# Fitting a minibinder to a thioesterase domain

How can a small protein satisfy the backbone hydrogen bonds of an exposed β-strand while also accommodating the greasy and charged side chains around it? That is the problem posed by this site on a thioesterase domain-containing protein from Pseudomonadota. All structures and outcomes here are computed, and none is measured.

Target sequence: MFFSDDIKDVAPYNFVLARFEIDFFSSLSFPGTVRAGVGVLRVGKTSLLLKQALFNPARCVAEAYSTIVATDPATGRPRELGDALRMQFRRWLLGPERPQID

Starting binder: MEFEFPLGRSKFKAEFGFVEDEEEIREEIERRLKEVDSDGDVRRVIVVVDGNGEMELILKNVDEEDEELIEEIEKMLENIEEFIREVLQ

Here is the predicted structure of the unmutated complex.
């Protein structure tokens, strides 16, 4: 169990960006309001795959994928996400996650 | 004002959803990156951060001094931070 020193007011994780990939359309960035969406594509052992999209107003103008790694703040090494936290992220899945059957 | 954007990401997402093998995922990403290079018009930024915190940028049809592009990327990175903070609360 990895929470023996856990304090409720202190997060036991740092979340760091390991990879960010974004596509923009080739012609325009619109002035005015831009709406952002974010969700989860996959919850790994120590990582998250996130998808983002920007809309102006109903058209997608950019789409991005991010790999986020949970790390131990003291060591900087990847730290396994606990079951409770994994379930929190899974509430934001964008459609069905297709896990391997146990 | 109308704009157009590439739609290939729906295919990209679907293939991620079916594949749990790390090697298959990496191969699919590499294949998609080659397709983007062949299309010519797509503006793409890939940021990779290694275990030491060093960044590598891969740019396609993008000027790294493009302030509007940098601003949009910063907004998307801030959105990630806000999302994670919301989940953790």
């Amino acid at each position: 169990m990895f929470f023996s020193d856990d304090i409720k007011d202190v997060a036991p994780y740092n979340f760091v960006l390991a990879r960010f990939e974004i596509d923009f359309f080739s012609s325009l960035s619109f002035p005015g309001t831009v709406r952002a969406g974010v969700g989860v594509l996959r919850v790994g052992k120590t990582s998250l795959l996130l998808k983002q999209a920007l809309f102006n107003p109903a058209r997608c103008v950019a789409e991005a994928y991010s790999t986020i790694v949970a790390t131990d703040p003291a060591t900087g090494r990847p730290r396994e996400l606990g079951d409770a936290l994994r379930m929190q992220f899974r509430r934001w899945l964008l459609g069905p996650e297709r896990p391997q059957i146990d | 004002m109308e704009f157009e954007f590439p739609l290939g990401r729906s295919k990209f997402k679907a293939e991620f959803g079916f594949v749990e093998d790390e090697e298959e995922i990496r191969e699919e990403i590499e294949r998609r990156l080659k397709e983007v290079d062949s299309d010519g018009d797509v503006r793409r930024v890939i940021v990779v951060v290694d275990g030491n915190g060093e960044m590598e940028l891969i740019l396609k049809n993008v000027d790294e001094e493009d302030e509007e592009l940098i601003e949009e990327i910063e907004k998307m990175l801030e959105n990630i931070e806000e999302f994670i903070r919301e989940v953790l609360q």

The binder lays one strand along the target's, with its second helix alongside. Each variant makes swaps in the current lead, initially the starting binder. Swapped residues are always the binder's.

## K13I/E20M/V48A/I73L

What happens when strand residue Val48, against target Arg19, and helix residue Ile73, against target Phe20, Ile22 and Phe24, change along with the noncontacting Lys13 and Glu20?

Prediction: Predicted binding is weaker, and no reliable pose emerges. Poorer packing at 48 or 73 could be responsible.

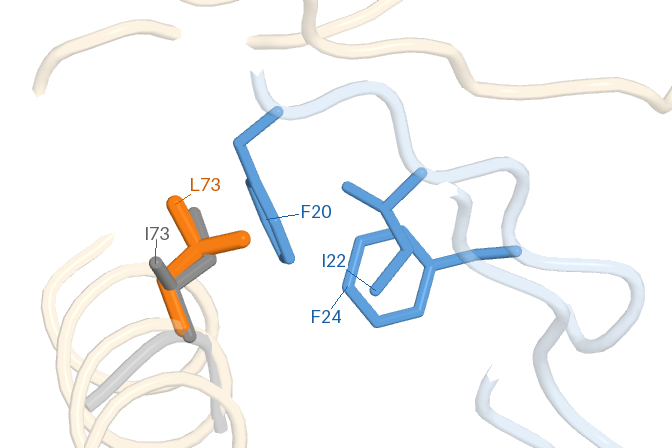
I73L beside target Phe20, Ile22 and Phe24, with the old side chain gray, the new orange and target residues blue. Each close-up shows one of several predicted models, with close polar atoms joined by dashes; some don't hold up in repeat predictions, and the text doesn't count them.

## G17P

Does proline matter at Gly17, a loop residue with no lasting target contact?

Prediction: The swap is predicted to be neutral and is not kept. The pose shifts, but proline also finds no partner, which may explain the indifference.

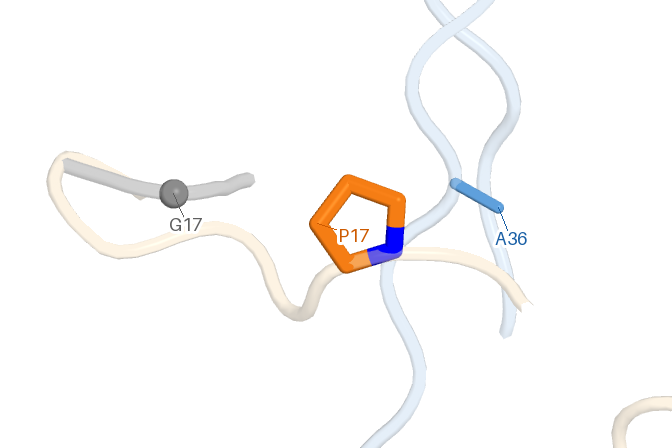
G17P near target Ala36, with the old binder overlaid on the new pose.

## R9L/F16W/R44M/E68N

Strand residue Arg44 forms a salt bridge with target Asp23, Glu68 grazes target Ser29, and Arg9 and Phe16 lack steady partners. What if all four change?

Prediction: The set is predicted to be harmful, leaving no convincing pose. Methionine cannot form the salt bridge, one possible cause.

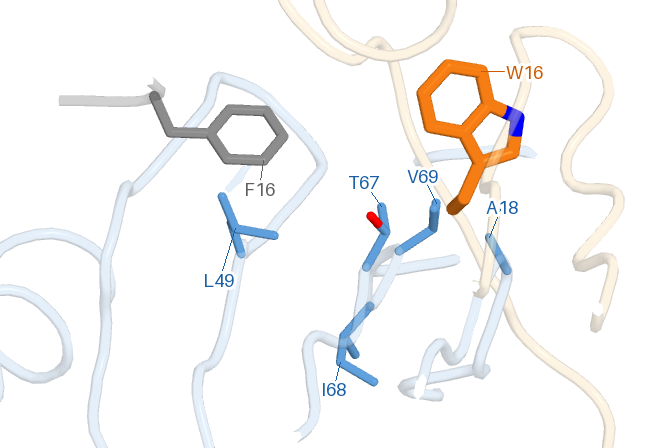
F16W overlaid on the earlier pose, near target Ala18, Leu49 and Val69.

## F12H/G17P/V48E/Q89N

How does glutamate fare in place of Val48, against target Arg19, alongside swaps at the unengaged loop residues Phe12, Gly17 and Gln89?

Prediction: Predicted affinity is higher, and this becomes the current lead. In a shifted pose, Glu48 keeps the packing and adds a salt bridge to Arg19. Charge pairing is a likely contributor, though it is not tested alone.

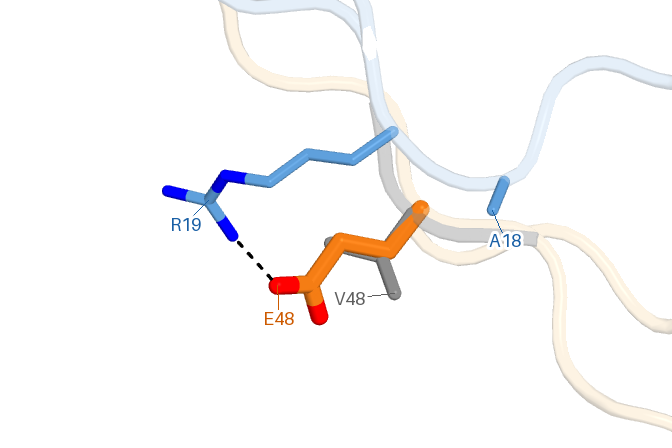
V48E beside target Ala18 and Arg19.

## E65K

What does reversing the charge of Glu65 do, given that this loop residue has no steady target contact?

Prediction: It is predicted to be deleterious, with no dependable pose. The contacts do not explain why.

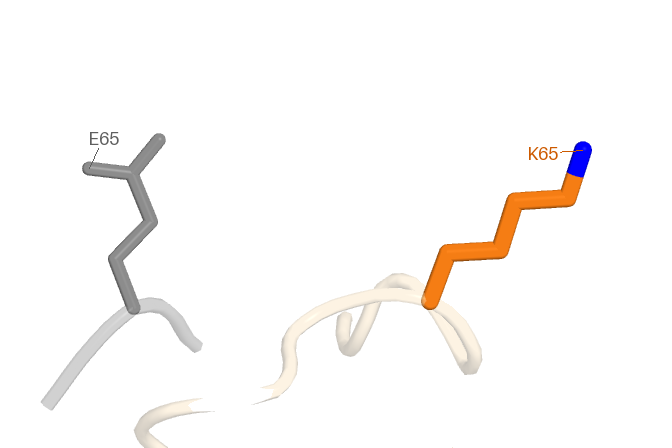
E65K overlaid on the earlier pose, with no target residue close enough to draw.

## F5Q/F18I/R85L

Loop residue Phe5 brushes target Ala36, while Phe18 and Arg85 make no stable contact. What follows from replacing them?

Prediction: The swaps are predicted to be harmless but bring no gain, so the lead stands. The pose moves, and none of the new side chains engages the target.

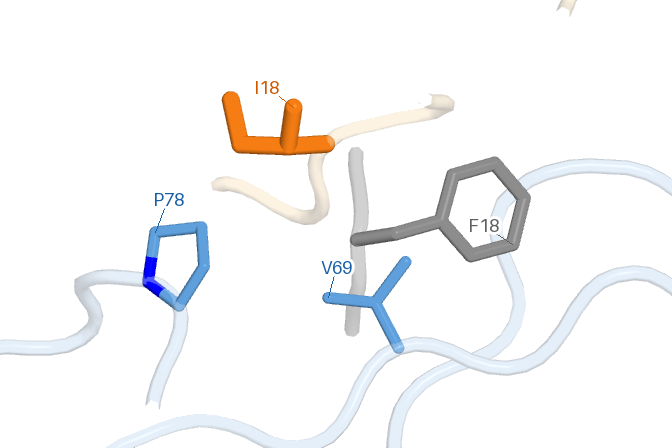
F18I near target Val69 and Pro78, with the old binder overlaid on the new pose.

## F16M/F18W/E81M/F83Y

Helix residue Phe83 nestles among target Val38, Val40, Leu50, Phe89 and Trp92. What if it becomes tyrosine while the noncontacting Phe16, Phe18 and Glu81 also change?

Prediction: Predicted binding is far weaker, without a settled pose. Burying a hydroxyl in that oily pocket may be costly, although the other swaps could contribute.

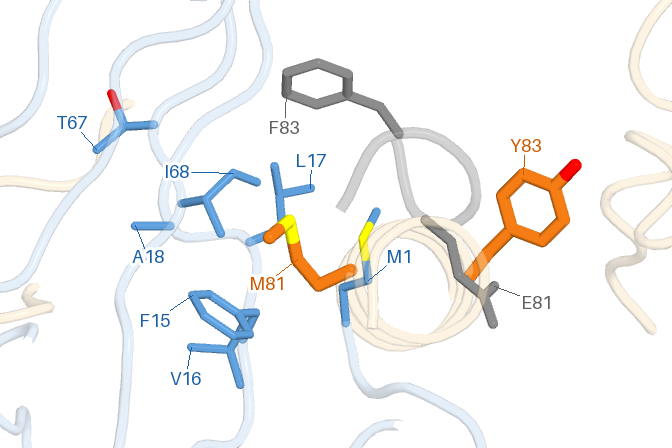
F83Y and E81M overlaid on the earlier pose, near target Phe15, Leu17 and Ile68.

## F16P/V19K/L77I

Helix residue Leu77 rests on target Phe20. How does its isomer do, together with swaps at the unengaged Phe16 and Val19?

Prediction: The trio is predicted to be beneficial and is carried forward. The pose shifts, with Ile77 reaching target Leu17 as well as Phe20, and Pro16 skimming target Pro78. Either helix packing or a stiffer loop might account for the gain.

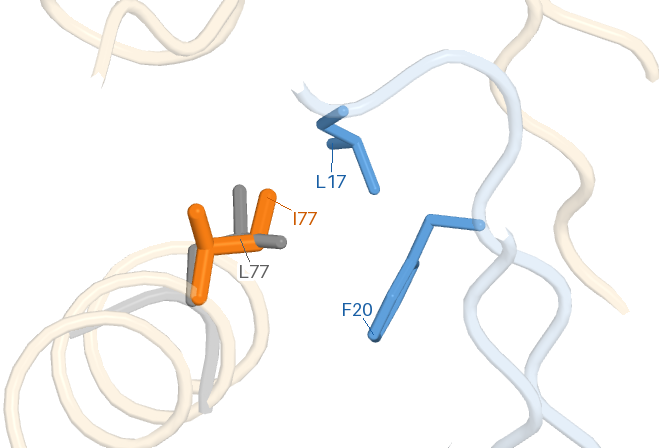
L77I beside target Leu17 and Phe20.

## R44I

What if isoleucine replaces Arg44, the strand's salt-bridge partner for target Asp23?

Prediction: Predicted affinity is much lower, and the binder cannot be placed reliably. Isoleucine generally suits strands, so the lost charge is the likelier cause, consistent with the earlier variant containing R44M.

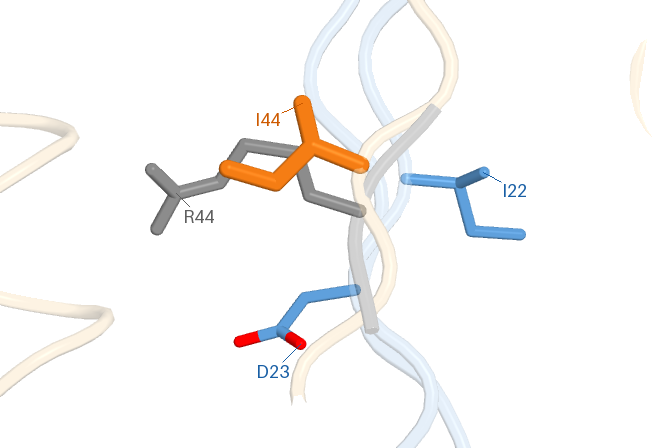
R44I beside target Ile22 and Asp23.

## A14E/I73R

Loop residue Ala14 lightly contacts target Val16 and Leu17, and Ile73 lies against target Phe20 and Ile22. What do charges do here?

Prediction: The pair is predicted to be very harmful, and no clear pose results. Both swaps put charge beside nonpolar surface, which probably offers little compensation for lost water.

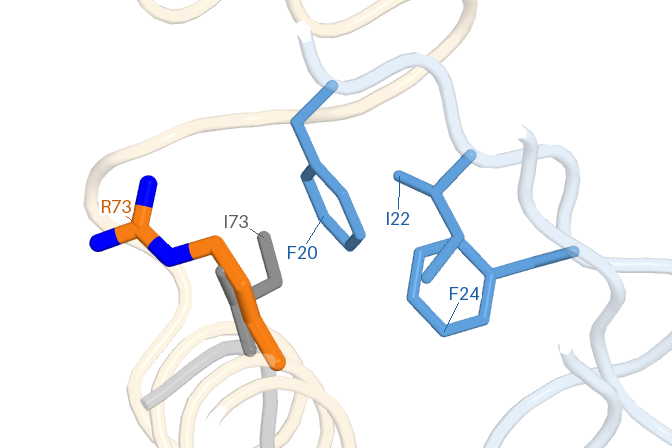
I73R beside target Phe20, Ile22 and Phe24.

## E28Q/I46K/I80V

Glu28 touches target Leu49, strand residue Ile46 meets target Arg19 and Glu21, and helix residue Ile80 covers target Phe20, Gln52 and Ile68. How does changing all three turn out?

Prediction: Predicted binding is much weaker, with no trustworthy pose. The shorter Val80 may leave a gap, or Lys46 may repel Arg19.

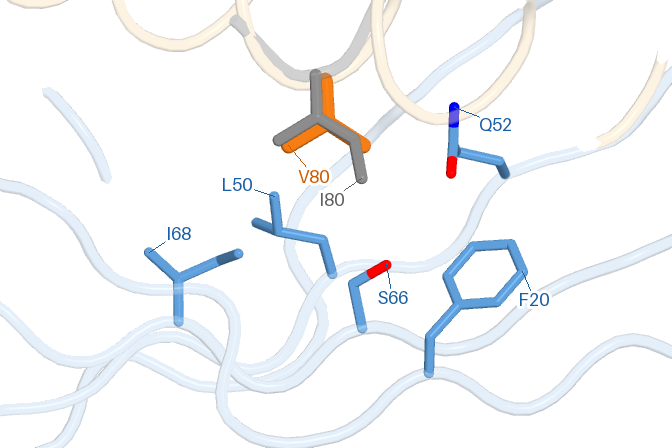
I80V among target Phe20, Gln52 and Ile68.

## P17E/V49I

Pro17 now leans on target Val69, and Val49 pairs backbones with target Ala18. What do glutamate and isoleucine bring?

Prediction: Together they are predicted to be helpful, giving a new lead. Glu17 lies against target Gly44 and Lys45, hydrogen bonding to Ser47 and the backbone of that target segment. Ile49 keeps its backbone bond and adds packing on Ala18. A carboxylate suits exposed backbone amides, but either swap could supply the gain.

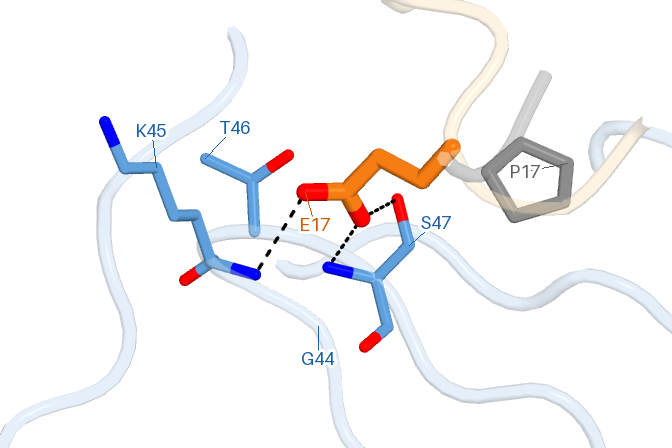
P17E beside target Gly44 through Ser47, with the old binder overlaid on the new pose.

## E22W/V47T/E72D/I77P

Glu22 pairs with target Arg19, Val47 and Ile77 meet target Phe20 through backbone bonding and packing respectively, and Glu72 touches target Leu54. What if all are replaced?

Prediction: The variant is predicted to be strongly deleterious and has no reliable pose. Proline may disrupt the second helix, and tryptophan cannot preserve the salt bridge.

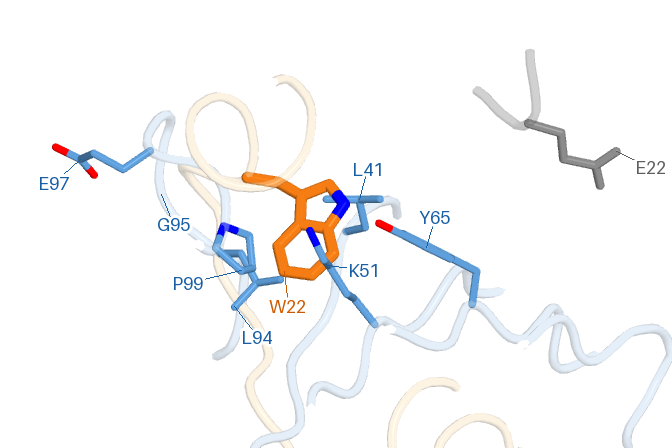
E22W overlaid on the earlier pose, near target Leu41, Lys51 and Tyr65.

## E24D/R43I/L69H/E81D

Arg43 and Leu69 both press on target Phe24, and Arg43 also hydrogen bonds to the backbones of target Phe24 and Ser26. Binder Glu24 pairs with target Arg98, while Glu81 grazes target Phe2. How do these swaps fare?

Prediction: Predicted affinity is far lower. Ile43 keeps only the Phe24 backbone bond and Asp24 loses the salt bridge, though His69 and Asp81 still touch the target. The shifted pose also breaks backbone bonds from binder Gly8 and Ser10 to target Leu17, so several losses may add up.

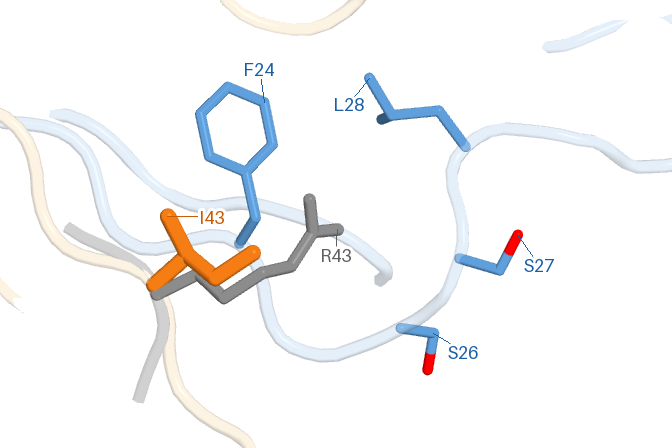
R43I beside target Phe24, Ser26 and Leu28.

## V47I

Strand residue Val47 bonds to target Phe20 through its backbone. Does an extra carbon matter?

Prediction: Predicted binding is stronger, and the variant becomes the current lead. Ile47 retains the bond and also packs against Phe20, probably filling spare space while keeping the β-branched shape that strands favor.

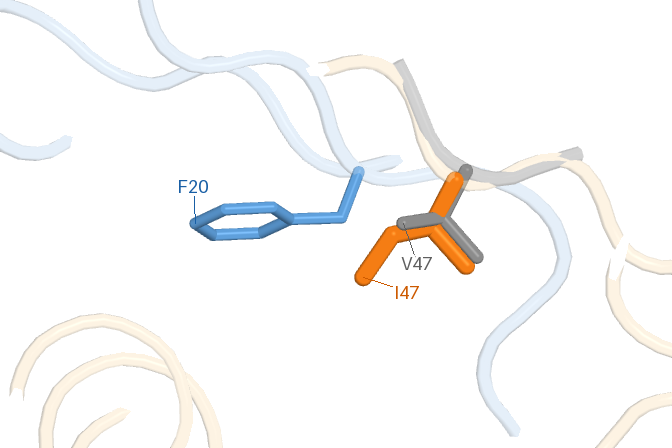
V47I beside target Phe20.

## E17P/L69K

Glu17 hydrogen bonds to target Lys45, Thr46 and Ser47, and Leu69 sits on target Phe24. What do proline and lysine do instead?

Prediction: They are predicted to be highly harmful. Lys69 still meets Phe24, but Pro17 loses the loop contacts and the pose shifts. Either swap could be responsible.

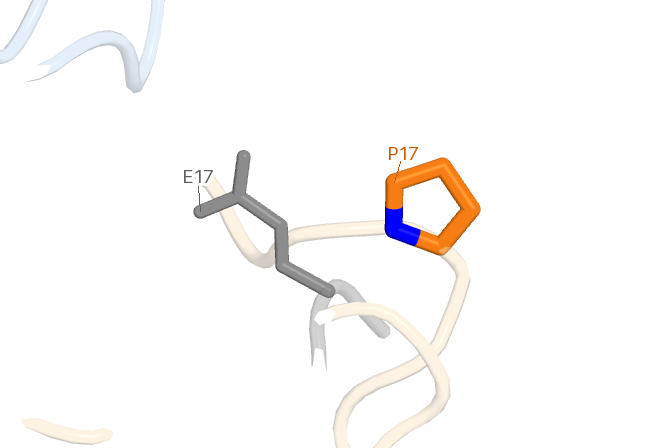
E17P with the old binder overlaid on the new pose and no target residue close enough to draw.

## L69K

What if only Leu69, the helix residue on target Phe24, becomes lysine?

Prediction: Predicted binding is again far weaker, so this swap suffices. Lys69 touches target Phe24 and Leu28, but the binder shifts and loses its backbone bonds to target Leu17. Leucine may seat the helix better on this nonpolar patch.

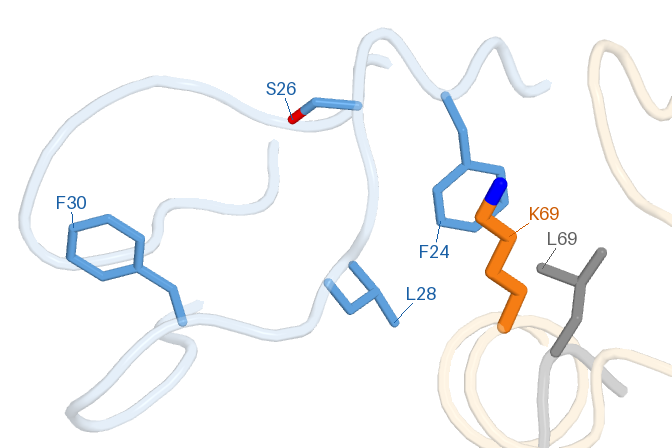
L69K near target Phe24, Leu28 and Phe30.

## E68D/L69K

Glu68 skims target Phe30 and Pro31. What if it is shortened while lysine replaces Leu69 on target Phe24?

Prediction: The combination is predicted to be severely deleterious. The binder takes a different pose, with Asp68 brushing target Leu28 and Ser29, and Lys69 on target Phe24 and Leu28. Lysine probably remains the problem.

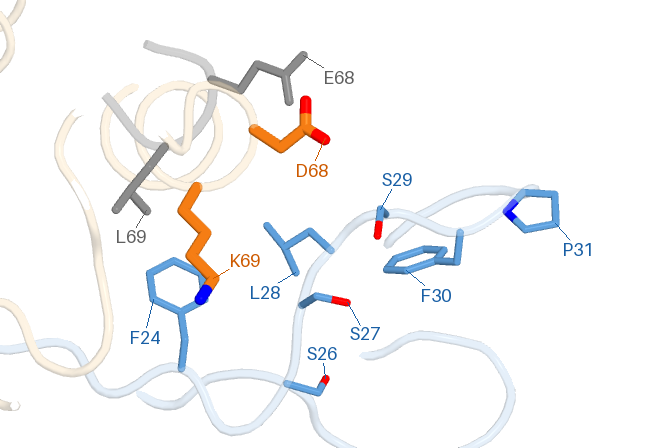
L69K and E68D near target Phe24, Leu28, Ser29 and Phe30.

## G8Y/R9V/R43I/I80T

Gly8 pairs backbones with target Leu17, which Arg9 grazes. Arg43 holds target Phe24 and Ser26, and Ile80 covers target Gln52 and Ile68. What comes of replacing them?

Prediction: Predicted affinity is much lower. In a shifted pose, Tyr8 meets target Trp92 and Thr80 hydrogen bonds to Gln52, but the Leu17 and Ser26 bonds disappear. Those losses plausibly outweigh the new contacts.

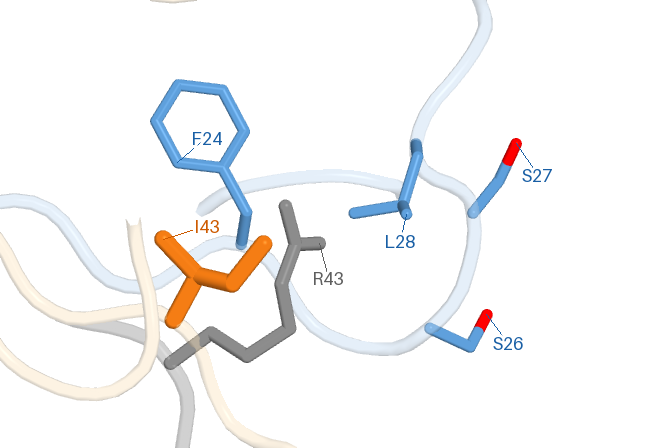
R43I near target Phe24, Ser26 and Ser27.

## What does this target want from a binder?

The best design is the lead produced by V47I, with far stronger predicted binding than the start. It carries F12H/F16P/G17E/V19K/V47I/V48E/V49I/L77I/Q89N.

Final binder: MEFEFPLGRSKHKAEPEFKEDEEEIREEIERRLKEVDSDGDVRRVIIEIDGNGEMELILKNVDEEDEELIEEIEKMIENIEEFIREVLN

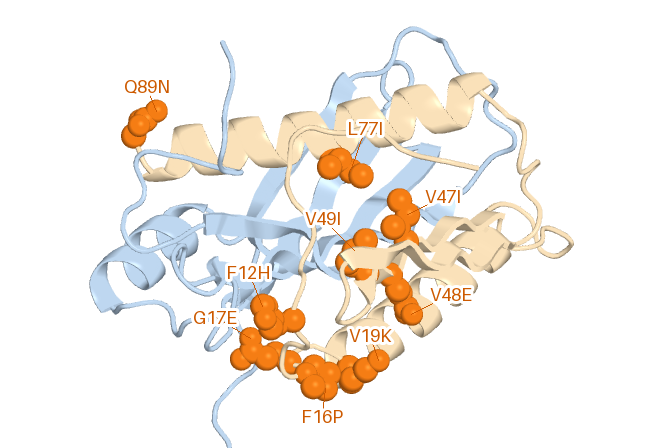
The final complex, with the target pale blue, the binder pale orange and side chains that differ from the start as orange spheres.

The predictions favor a binder strand whose residues 43, 45, 47 and 49 pair with the backbones of target Phe24, Ile22, Phe20 and Ala18. Isoleucine at 47 is the one gain isolated by a single swap. Complementary charges line the strand, with Arg44 facing target Asp23 and Glu21, and Glu48 facing target Arg19. Combined swaps also support Arg43 near target Ser26, and Glu17 against target Lys45 through Ser47.

On the second helix, the predictions favor nonpolar side chains: Leu69, Ile73, Ile77 and Ile80 across the surface around target Phe20 and Phe24, and Phe83 beside target Trp92. They disfavor isoleucine at 44 and lysine at 65 or 69. Less certainly, they argue against polar groups at 73, 80 or 83, proline within the helix, and changes that pull binder Gly8 and Ser10 away from target Leu17.